# Mutating a minibinder against a Bdellovibrionales thioredoxin family protein

The target is a thioredoxin family protein from Bdellovibrionales, possibly a single domain of it.

Target sequence: MALTYSPKSQGDLKVPEFSLKDVFGKTVDLRELSSKKVFCLMFICNHCPYVKAIEDRLIALAQNFSNESEIQFAAVCSNDPSDYEEDSIENLKARAVEKKYPFPYLVDESQELARMLGAVCTPDLYVFDRQGSVFYRGRLDDSWRDPAKVESEDLKEALLAALTGKDAPVEQIPSMGCSIKWKVDPS

Starting minibinder: QHFPVPPGLTEAQLKTEVKDSLKYWSNLVEDGASEEEIEKAHFRHEAYSRALFEHQVREARRRRQ

A model of the two together, with the target as the first chain:
């Protein structure tokens, strides 16, 4: 199997005590950002064709919740940009501005966030409940390449379930994506 | 699926293949190619990406000698 899928989540994952910069250089504390909210954290990048195919739907989903004070979205790129220039901080910023991202785009330069959460691909989509515990990890929907063929809006339904106090979905279908590009020598 | 990366490629050649295979893969997705063709292009790109990474790890270890 050569396709990269997100692993199923472990039930004990929590929003980490961790700070990182957004694409504008502003430091973001994840616990403060997500405090007492349903938190949707999306591992993405600019270069991945699977992310490009669903990007507008991720943006639209976040916009549909823009008046909901109890839900927070954030995107994060953990890729080493050395051979993926589209994922450079400059180009991540340019993409966020061009597409008018309604959420912060975080830069996981140390790749510690990806390691803490066990992220291995983009897209890899997490929902944390108001207590900061993982509620959902999986795909956006059942039709990554063709929005006209979507029959299951898995992420949206998970967000609504978390918001309304319902149980997490029993089946959480993994996201298919591009492997995260790890740094060779962090020192 | 499997994509055999040719042996003996230089770092510069591997970087070129990573870039070219990514562009090829992206174009197939944009052009609405079959899922089979898209999966093959994905395998090709990821194979070159892994080969480049492994080459760079070997070079880093060699510099410590």
């Amino acid at each position: 199997m050569a396709l990269t899928y997100s692993p199923k989540s472990q039930g004990d994952l929590k929003v980490p005590e961790f700070s990182l910069k957004d694409v504008f250089g502003k430091t973001v504390d994840l616990r403060e950002l997500s405090s007492k909210k349903v938190f949707c954290l999306m591992f993405i990048c600019n270069h991945c064709p699977y992310v490009k195919a669903i990007e507008d739907r991720l943006i639209a989903l976040a916009q549909n919740f823009s008046n909901e004070s109890e839900i927070q979205f954030a995107a994060v790129c953990s890729n080493d940009p050395s051979d993926y220039e589209e994922d450079s901080i400059e180009n991540l910023k340019a993409r966020a501005v061009e597409k008018k991202y309604p959420f912060p785009y975080l830069v996981d330069e140390s790749q510690e966030l990806a390691r803490m959460l066990g992220a291995v691909c983009t897209p890899d989509l997490y929902v944390f409940d108001r207590q900061g515990s993982v509620f959902y990890r999986g795909r956006l929907d059942d039709s990554w390449r063709d929005p006209a063929k979507v029959e299951s809006e898995d992420l949206k339904e998970a967000l609504l379930a978390a918001l309304t106090g319902k149980d997490a979905p029993v089946e959480q279908i993994p996201s298919m994506g591009c492997s995260i590009k790890w740094k060779v020598d962090p020192s | 699926q499997h994509f055999p990366v040719p042996p003996g490629l230089t770092e510069a050649q591997l970087k070129t293949e990573v870039k070219d295979s990514l562009k090829y893969w992206s174009n197939l997705v944009e052009d609405g190619a079959s899922e089979e063709e898209i999966e093959k292009a994905h395998f090709r790109h990821e194979a070159y990406s892994r080969a480049l990474f492994e080459h760079q790890v070997r070079e880093a270890r060699r510099r410590r000698q």

Every structure and binding effect described here is a computed prediction, and nothing has been measured.

## Round 1: p.Arg64His

Arg64, at the far end of the binder's second helix, has no consistent contact with the target. With p.Arg64His applied, binding is predicted to be reduced relative to the starting design, which remains the incumbent.

The histidine only grazes the target's Pro186. Since the arginine had no stable partner to lose, the contacts do not explain the decline.

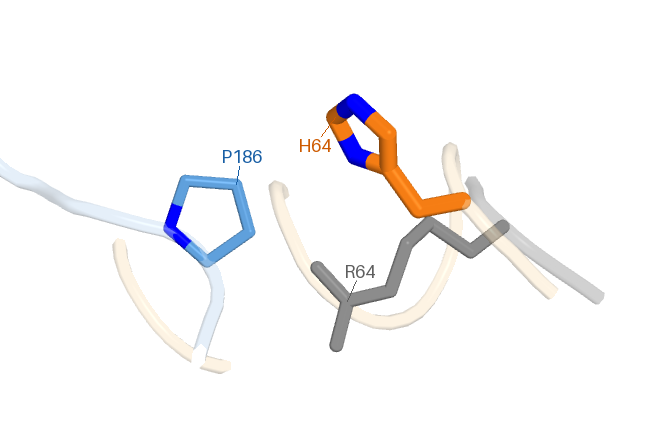
The p.Arg64His mutation beside target Pro186, with the old side chain in gray, the new one in orange and the target's residues in blue. Here and below, any dashes link polar atoms that lie close in one sampled model; the text follows the consensus of the predictions, so the two can differ.

## Round 2: p.Phe43Ile

Phe43, in the binder's second helix, rests against Ala2 and Leu3 at the target's N-terminus. The computed call on p.Phe43Ile is that it binds better, and it becomes the incumbent.

The isoleucine makes no lasting target contact in this model, so new packing cannot account for the gain. One possibility is that a large ring is awkward to accommodate beside the target's terminal loop.

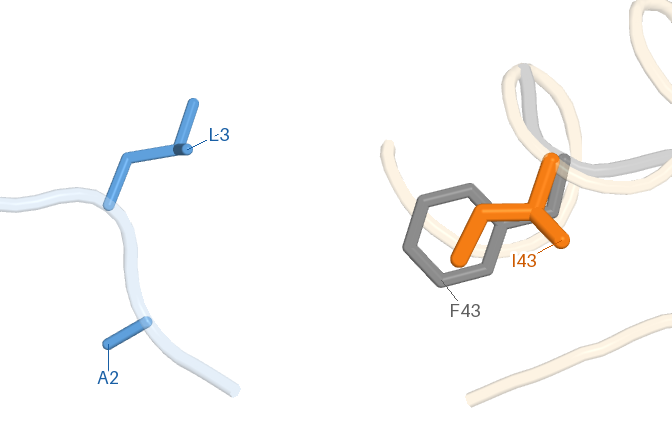
The p.Phe43Ile mutation with target Ala2 and Leu3.

## Round 3: p.Leu22Ile

Leu22, in the binder's first helix, lies against the target's His47 and Tyr84. Compared with the incumbent, the predicted binding outcome for p.Leu22Ile is a large loss, and the leucine stays.

The isoleucine still meets His47 but exchanges Tyr84 for Pro49. Elsewhere, binder Ile38 loses target Trp144, while the backbone of binder Gly32 gains a hydrogen bond to target Arg145. Leucine and isoleucine are isomers, but isoleucine branches closer to the backbone. That shape probably fits poorly here and shifts how the binder sits.

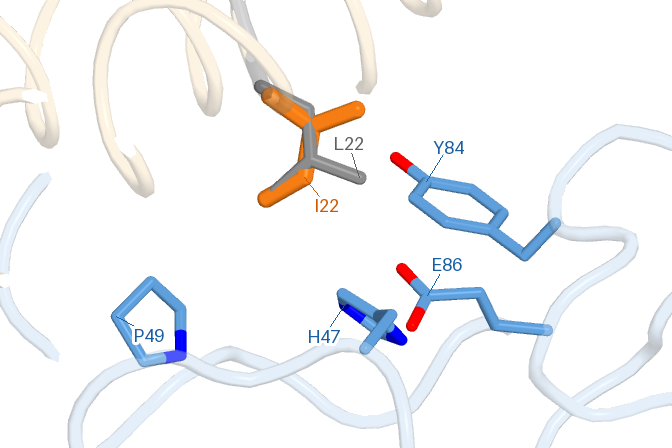
The p.Leu22Ile mutation with target His47, Pro49, Tyr84 and Glu86.

## Round 4: p.Arg64His

This mutation returns on the design carrying Ile43, where binder Arg64 forms a salt bridge with the target's Asp185. With p.Arg64His, the modelled complex appears less stable than the incumbent, so the mutation is dropped.

The histidine lies against target Pro186, and the salt bridge is gone. It is tempting to blame the missing charge pair, but round 1 showed a decline with no bridge to break, so that is at best a partial explanation.

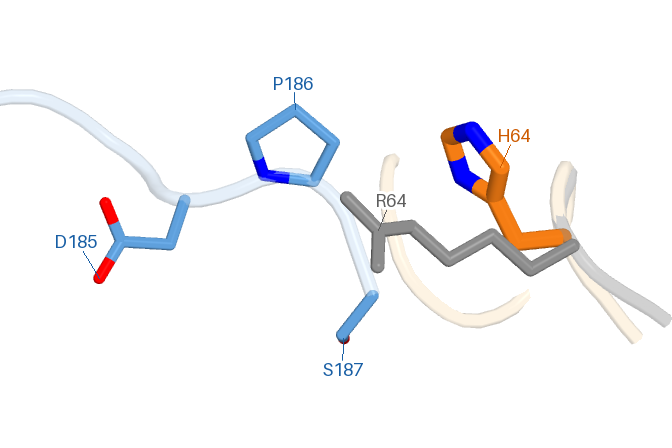
The p.Arg64His mutation with target Asp185, Pro186 and Ser187.

## Round 5: p.Ser34Gly

Ser34, in the loop joining the binder's helices, just brushes the target's Arg145. The p.Ser34Gly variant's predicted affinity stays about level with the incumbent, which is retained.

The glycine is in equally faint contact with Arg145. Glycine removes the side chain altogether, so the serine hydroxyl seems to contribute little.

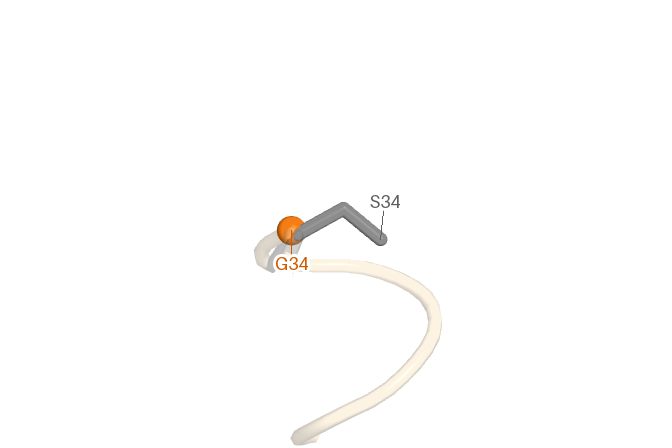
The p.Ser34Gly mutation, with no target residue near enough to be drawn.

## Round 6: p.Leu52Tyr

Leu52, in the binder's second helix, sits against the target's Asp83. With p.Leu52Tyr applied, binding is expected to be greatly reduced, and the incumbent stands.

The prediction yields no reliable bound arrangement, so there are no new contacts to interpret. The longer, rigid tyrosine may not fit beside the Asp83 loop, but this is conjecture.

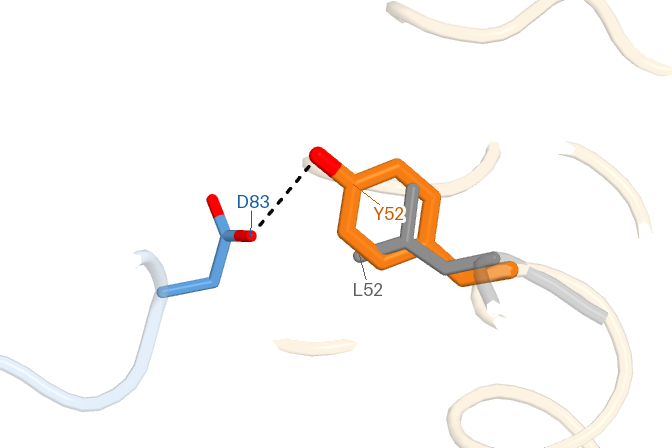
The p.Leu52Tyr mutation with target Asp83.

## Round 7: p.His42Phe/p.Gln56Lys

Both positions are in the binder's second helix. His42 touches the target's Tyr50 and hydrogen bonds to it, while Gln56 leans on the target's Val184. The prediction for p.His42Phe/p.Gln56Lys is better binding, and the pair enters the incumbent.

Phe42 gives up the hydrogen bond but nestles among target Leu3, Tyr50, Gly177 and Cys178, a largely nonpolar patch that plausibly suits its ring. Lys56 keeps Val184 and forms a salt bridge with target Asp83, as binder Lys15 loses its own bridge to that residue. Lysine can play both roles because its charge sits at the end of a hydrocarbon chain. The mutations arrive together, so neither can be credited alone.

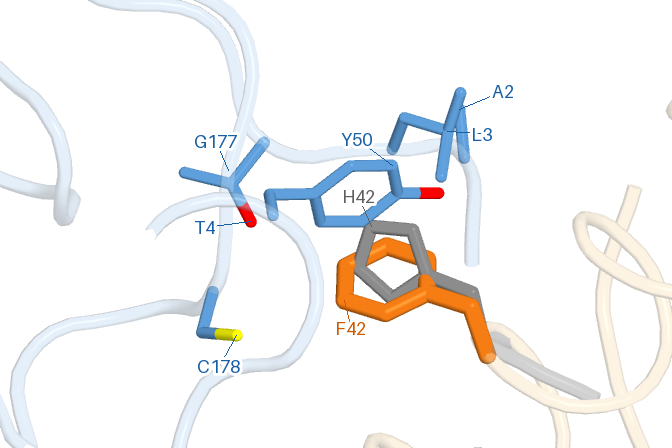
The p.His42Phe mutation with target Ala2, Leu3, Thr4, Tyr50, Gly177 and Cys178.

## Round 8: p.Arg64His

In the model of the new incumbent, binder Arg64 has no settled partner on the target. This time the computed binding outcome for p.Arg64His is a wash, and the arginine is kept.

The histidine hydrogen bonds to the backbone of target Pro186 and Ser187 and rests against the latter. Both chain ends are probably mobile, which could make such contacts worth little. The same mutation can evidently fare differently as the rest of the design changes.

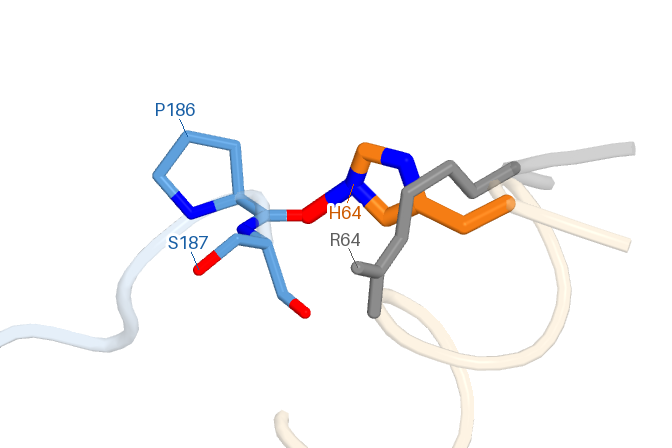
The p.Arg64His mutation with target Pro186 and Ser187.

## Round 9: p.Trp25Phe

Trp25, in the binder's first helix, covers Pro49 and Tyr50 on a target helix and reaches the target's Cys178 in a nearby loop. Carrying p.Trp25Phe, the complex is predicted to be more stable, and this variant takes over as the incumbent.

The phenylalanine keeps Pro49 and Tyr50 but lets go of Cys178. The smaller ring may fit more comfortably now that binder Phe42 also occupies the surface around Tyr50 and Cys178. As in round 2, reduced contact accompanies a better prediction.

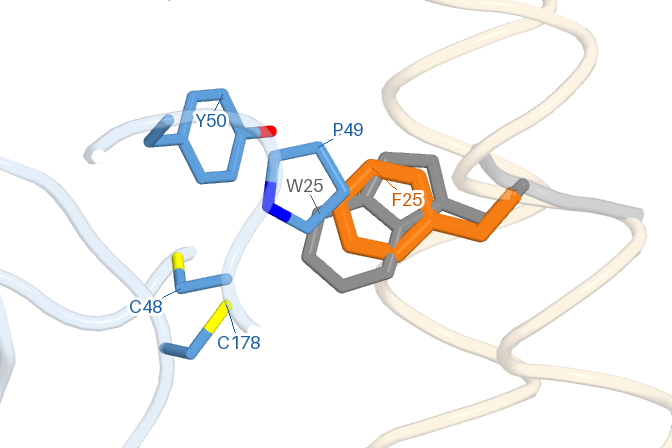
The p.Trp25Phe mutation with target Cys48, Pro49, Tyr50 and Cys178.

## Round 10: p.Glu46Tyr

Glu46, in the binder's second helix, hydrogen bonds to the backbone and side chain of the target's Ser179 and forms a salt bridge with its Lys181. The p.Glu46Tyr variant's computed affinity sinks far below the incumbent's, and it is discarded.

The tyrosine merely skims target Met1, Ala2, Thr4 and Ser179. Binder Phe42 and Ile43 pick up target Ala2, and Phe42 loses target Gly177. A carboxylate can accept hydrogen bonds while balancing a lysine's charge, and the bulky neutral ring probably cannot replace that combination.

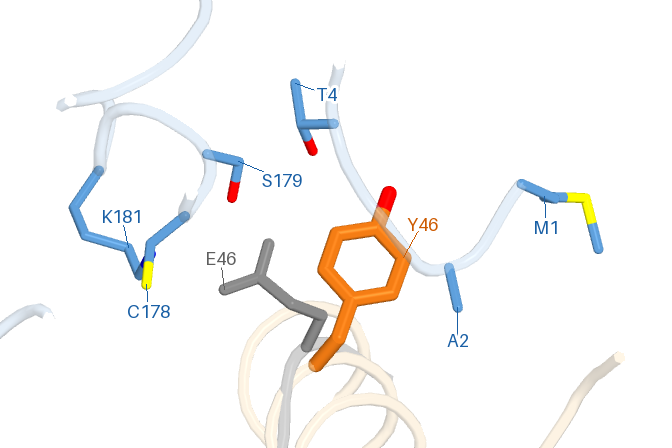
The p.Glu46Tyr mutation with target Met1, Ala2, Thr4, Cys178, Ser179 and Lys181.

## Round 11: p.His2Val/p.Glu46Trp

His2, in the binder's opening loop, lightly touches the target's Met1, while binder Glu46 engages target Ser179 and Lys181 as before. With p.His2Val/p.Glu46Trp applied, predicted binding is sharply reduced, leaving the incumbent in place.

Val2 has no persistent contact, and Trp46 lies against target Ala2 without the glutamate's polar bonds. Binder Phe42 and Ile43 shift as in round 10, and binder Ile38 moves from target Trp144 to Arg145. The valine's effect is not isolated, but the resemblance to round 10 points to replacing Glu46 as the likelier cause.

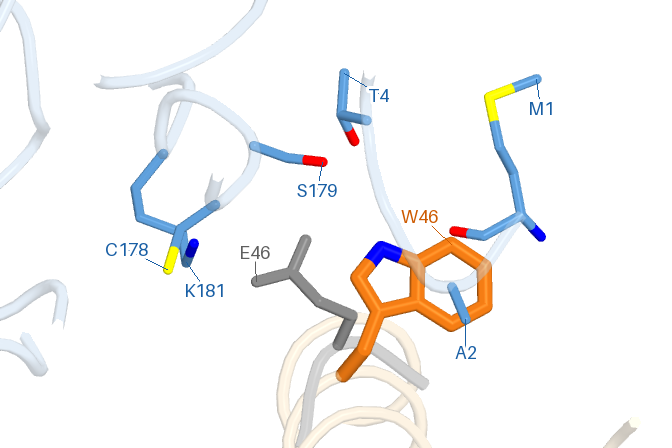
The p.Glu46Trp mutation with target Met1, Ala2, Thr4, Cys178, Ser179 and Lys181.

## Round 12: p.Ser26Gln

Ser26, in the binder's first helix, makes only glancing contact with the target's His47 and Pro49. The computed call on p.Ser26Gln is no real difference, so the serine remains.

The longer glutamine lies against Pro49 and hydrogen bonds to target Glu86 and the His47 backbone, while binder Phe25 gains target Cys178. These additions may only repay the cost of immobilizing a flexible side chain and pulling it away from water.

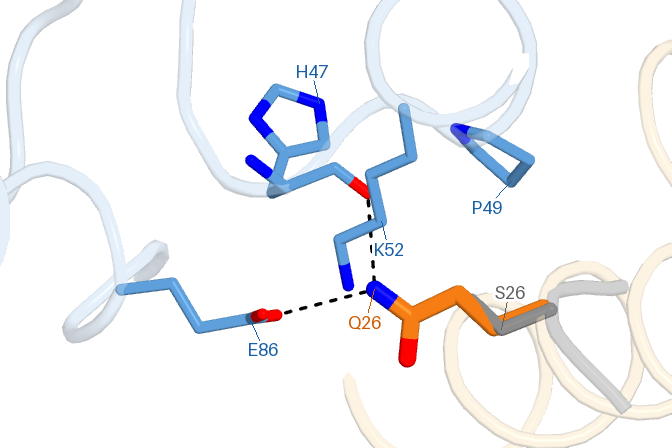
The p.Ser26Gln mutation with target His47, Pro49, Lys52 and Glu86.

## Round 13: p.Ile43Gln/p.Arg64Gln

In the current model, binder Ile43 rests on the target's Met1, and binder Arg64 forms a salt bridge with the target's Asp185. Against the incumbent, the predicted outcome for p.Ile43Gln/p.Arg64Gln is roughly even, and neither mutation is adopted.

Gln43 only brushes target Met1 and Ala2, and Gln64 is similarly faint against target Pro186. Unless opposing effects cancel, neither the Met1 packing nor the Asp185 bridge appears essential.

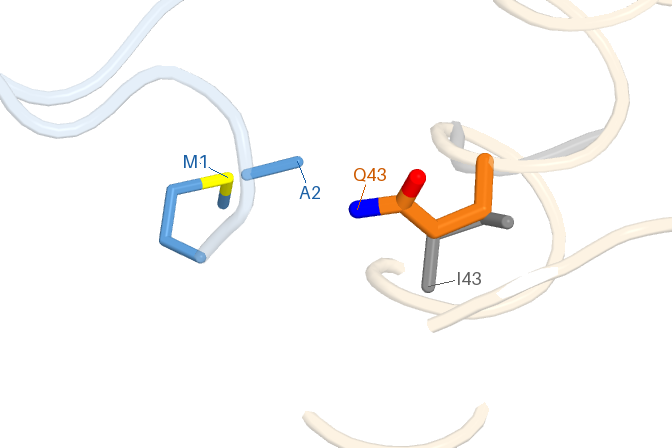
The p.Ile43Gln mutation with target Met1 and Ala2.

## Round 14: p.Phe42His/p.His45Tyr

Binder Phe42 contacts target Leu3, Tyr50, Gly177 and Cys178. A helical turn along, binder His45 lies against the target's Tyr84 and hydrogen bonds to it. Carrying p.Phe42His/p.His45Tyr, the modelled complex appears about as stable as the incumbent, which stays.

His42 keeps Leu3 and Tyr50 and hydrogen bonds to Tyr50 and the Gly177 backbone. Tyr45 touches target Tyr84 and Lys181 and hydrogen bonds to target His47. Binder Lys15 regains its bridge to target Asp83, binder Ser49 gains a hydrogen bond to Lys181, and binder Leu22 loses Tyr84. Gains and losses may balance in this more polar arrangement, which leaves the separate value of Phe42 unresolved.

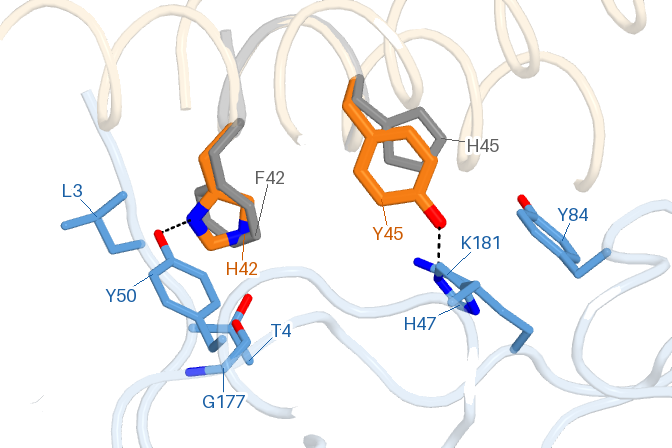
The p.Phe42His/p.His45Tyr mutations with target Leu3, Thr4, His47, Tyr50, Tyr84, Gly177 and Lys181.

## Round 15: p.His2Tyr/p.Lys56His

Binder His2 grazes the target's Met1, while binder Lys56 pairs with target Asp83 and leans on target Val184. The p.His2Tyr/p.Lys56His variant's affinity is expected to stay level with the incumbent, and neither mutation is carried forward.

Tyr2 finds no regular partner. His56 loses Val184 and replaces the salt bridge with a hydrogen bond to Asp83, which binder Lys15 no longer rests against. A polar partner for Asp83 may suffice at position 56, although the paired mutation leaves this uncertain.

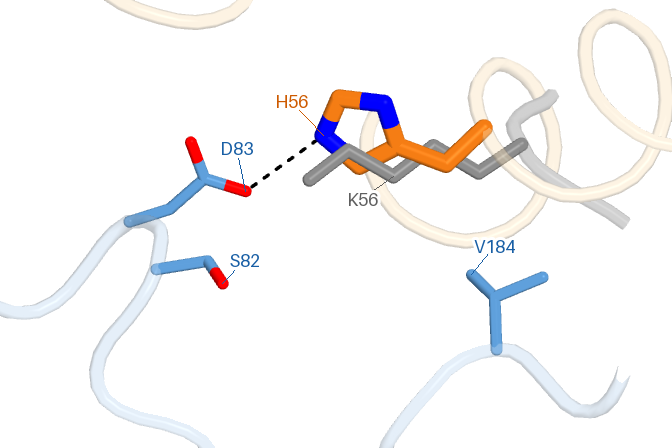
The p.Lys56His mutation with target Ser82, Asp83 and Val184.

## The final design

The best design is the incumbent from round 9, carrying p.Trp25Phe/p.His42Phe/p.Phe43Ile/p.Gln56Lys. It is predicted to bind far better than the starting design, and its interface is modelled with confidence.

Final minibinder: QHFPVPPGLTEAQLKTEVKDSLKYFSNLVEDGASEEEIEKAFIRHEAYSRALFEHKVREARRRRQ

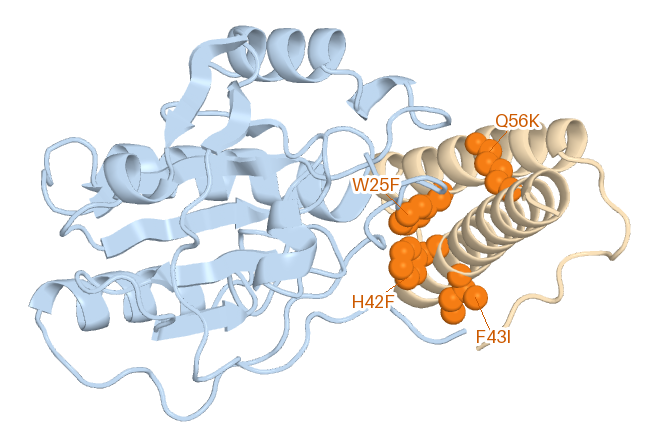
The whole final complex, with the target in pale blue, the binder in pale orange and the side chains that differ from the start as orange spheres.

## What the target wants from a binder

The predictions favor a closely fitted nonpolar surface around the target's Pro49 and Tyr50, with a polar anchor beside it. On the binder, that means phenylalanine over tryptophan at position 25, leucine at 22 against target His47 and Tyr84, and glutamate at 46 for target Ser179 and Lys181. Near target Asp83, they favor keeping binder Leu52.

Binder Phe42 against the Tyr50 patch and Lys56 beside target Asp83 are favored as a pair, although histidine is tolerated at each in the combinations tried. Binder position 43 does better with isoleucine than with phenylalanine, while positions 26 and 34 look permissive. Binder Val29 on target Pro49 and Trp144, and binder Phe53 on target Trp182 and Val184, also line the modelled interface but remain untested.

The predictions most strongly disfavor large aromatics at binder position 46, tyrosine at 52 and isoleucine at 22, and histidine at 64 never helps. Overall, they reward side chains that match the target's shape and charge more reliably than those that simply add contacts.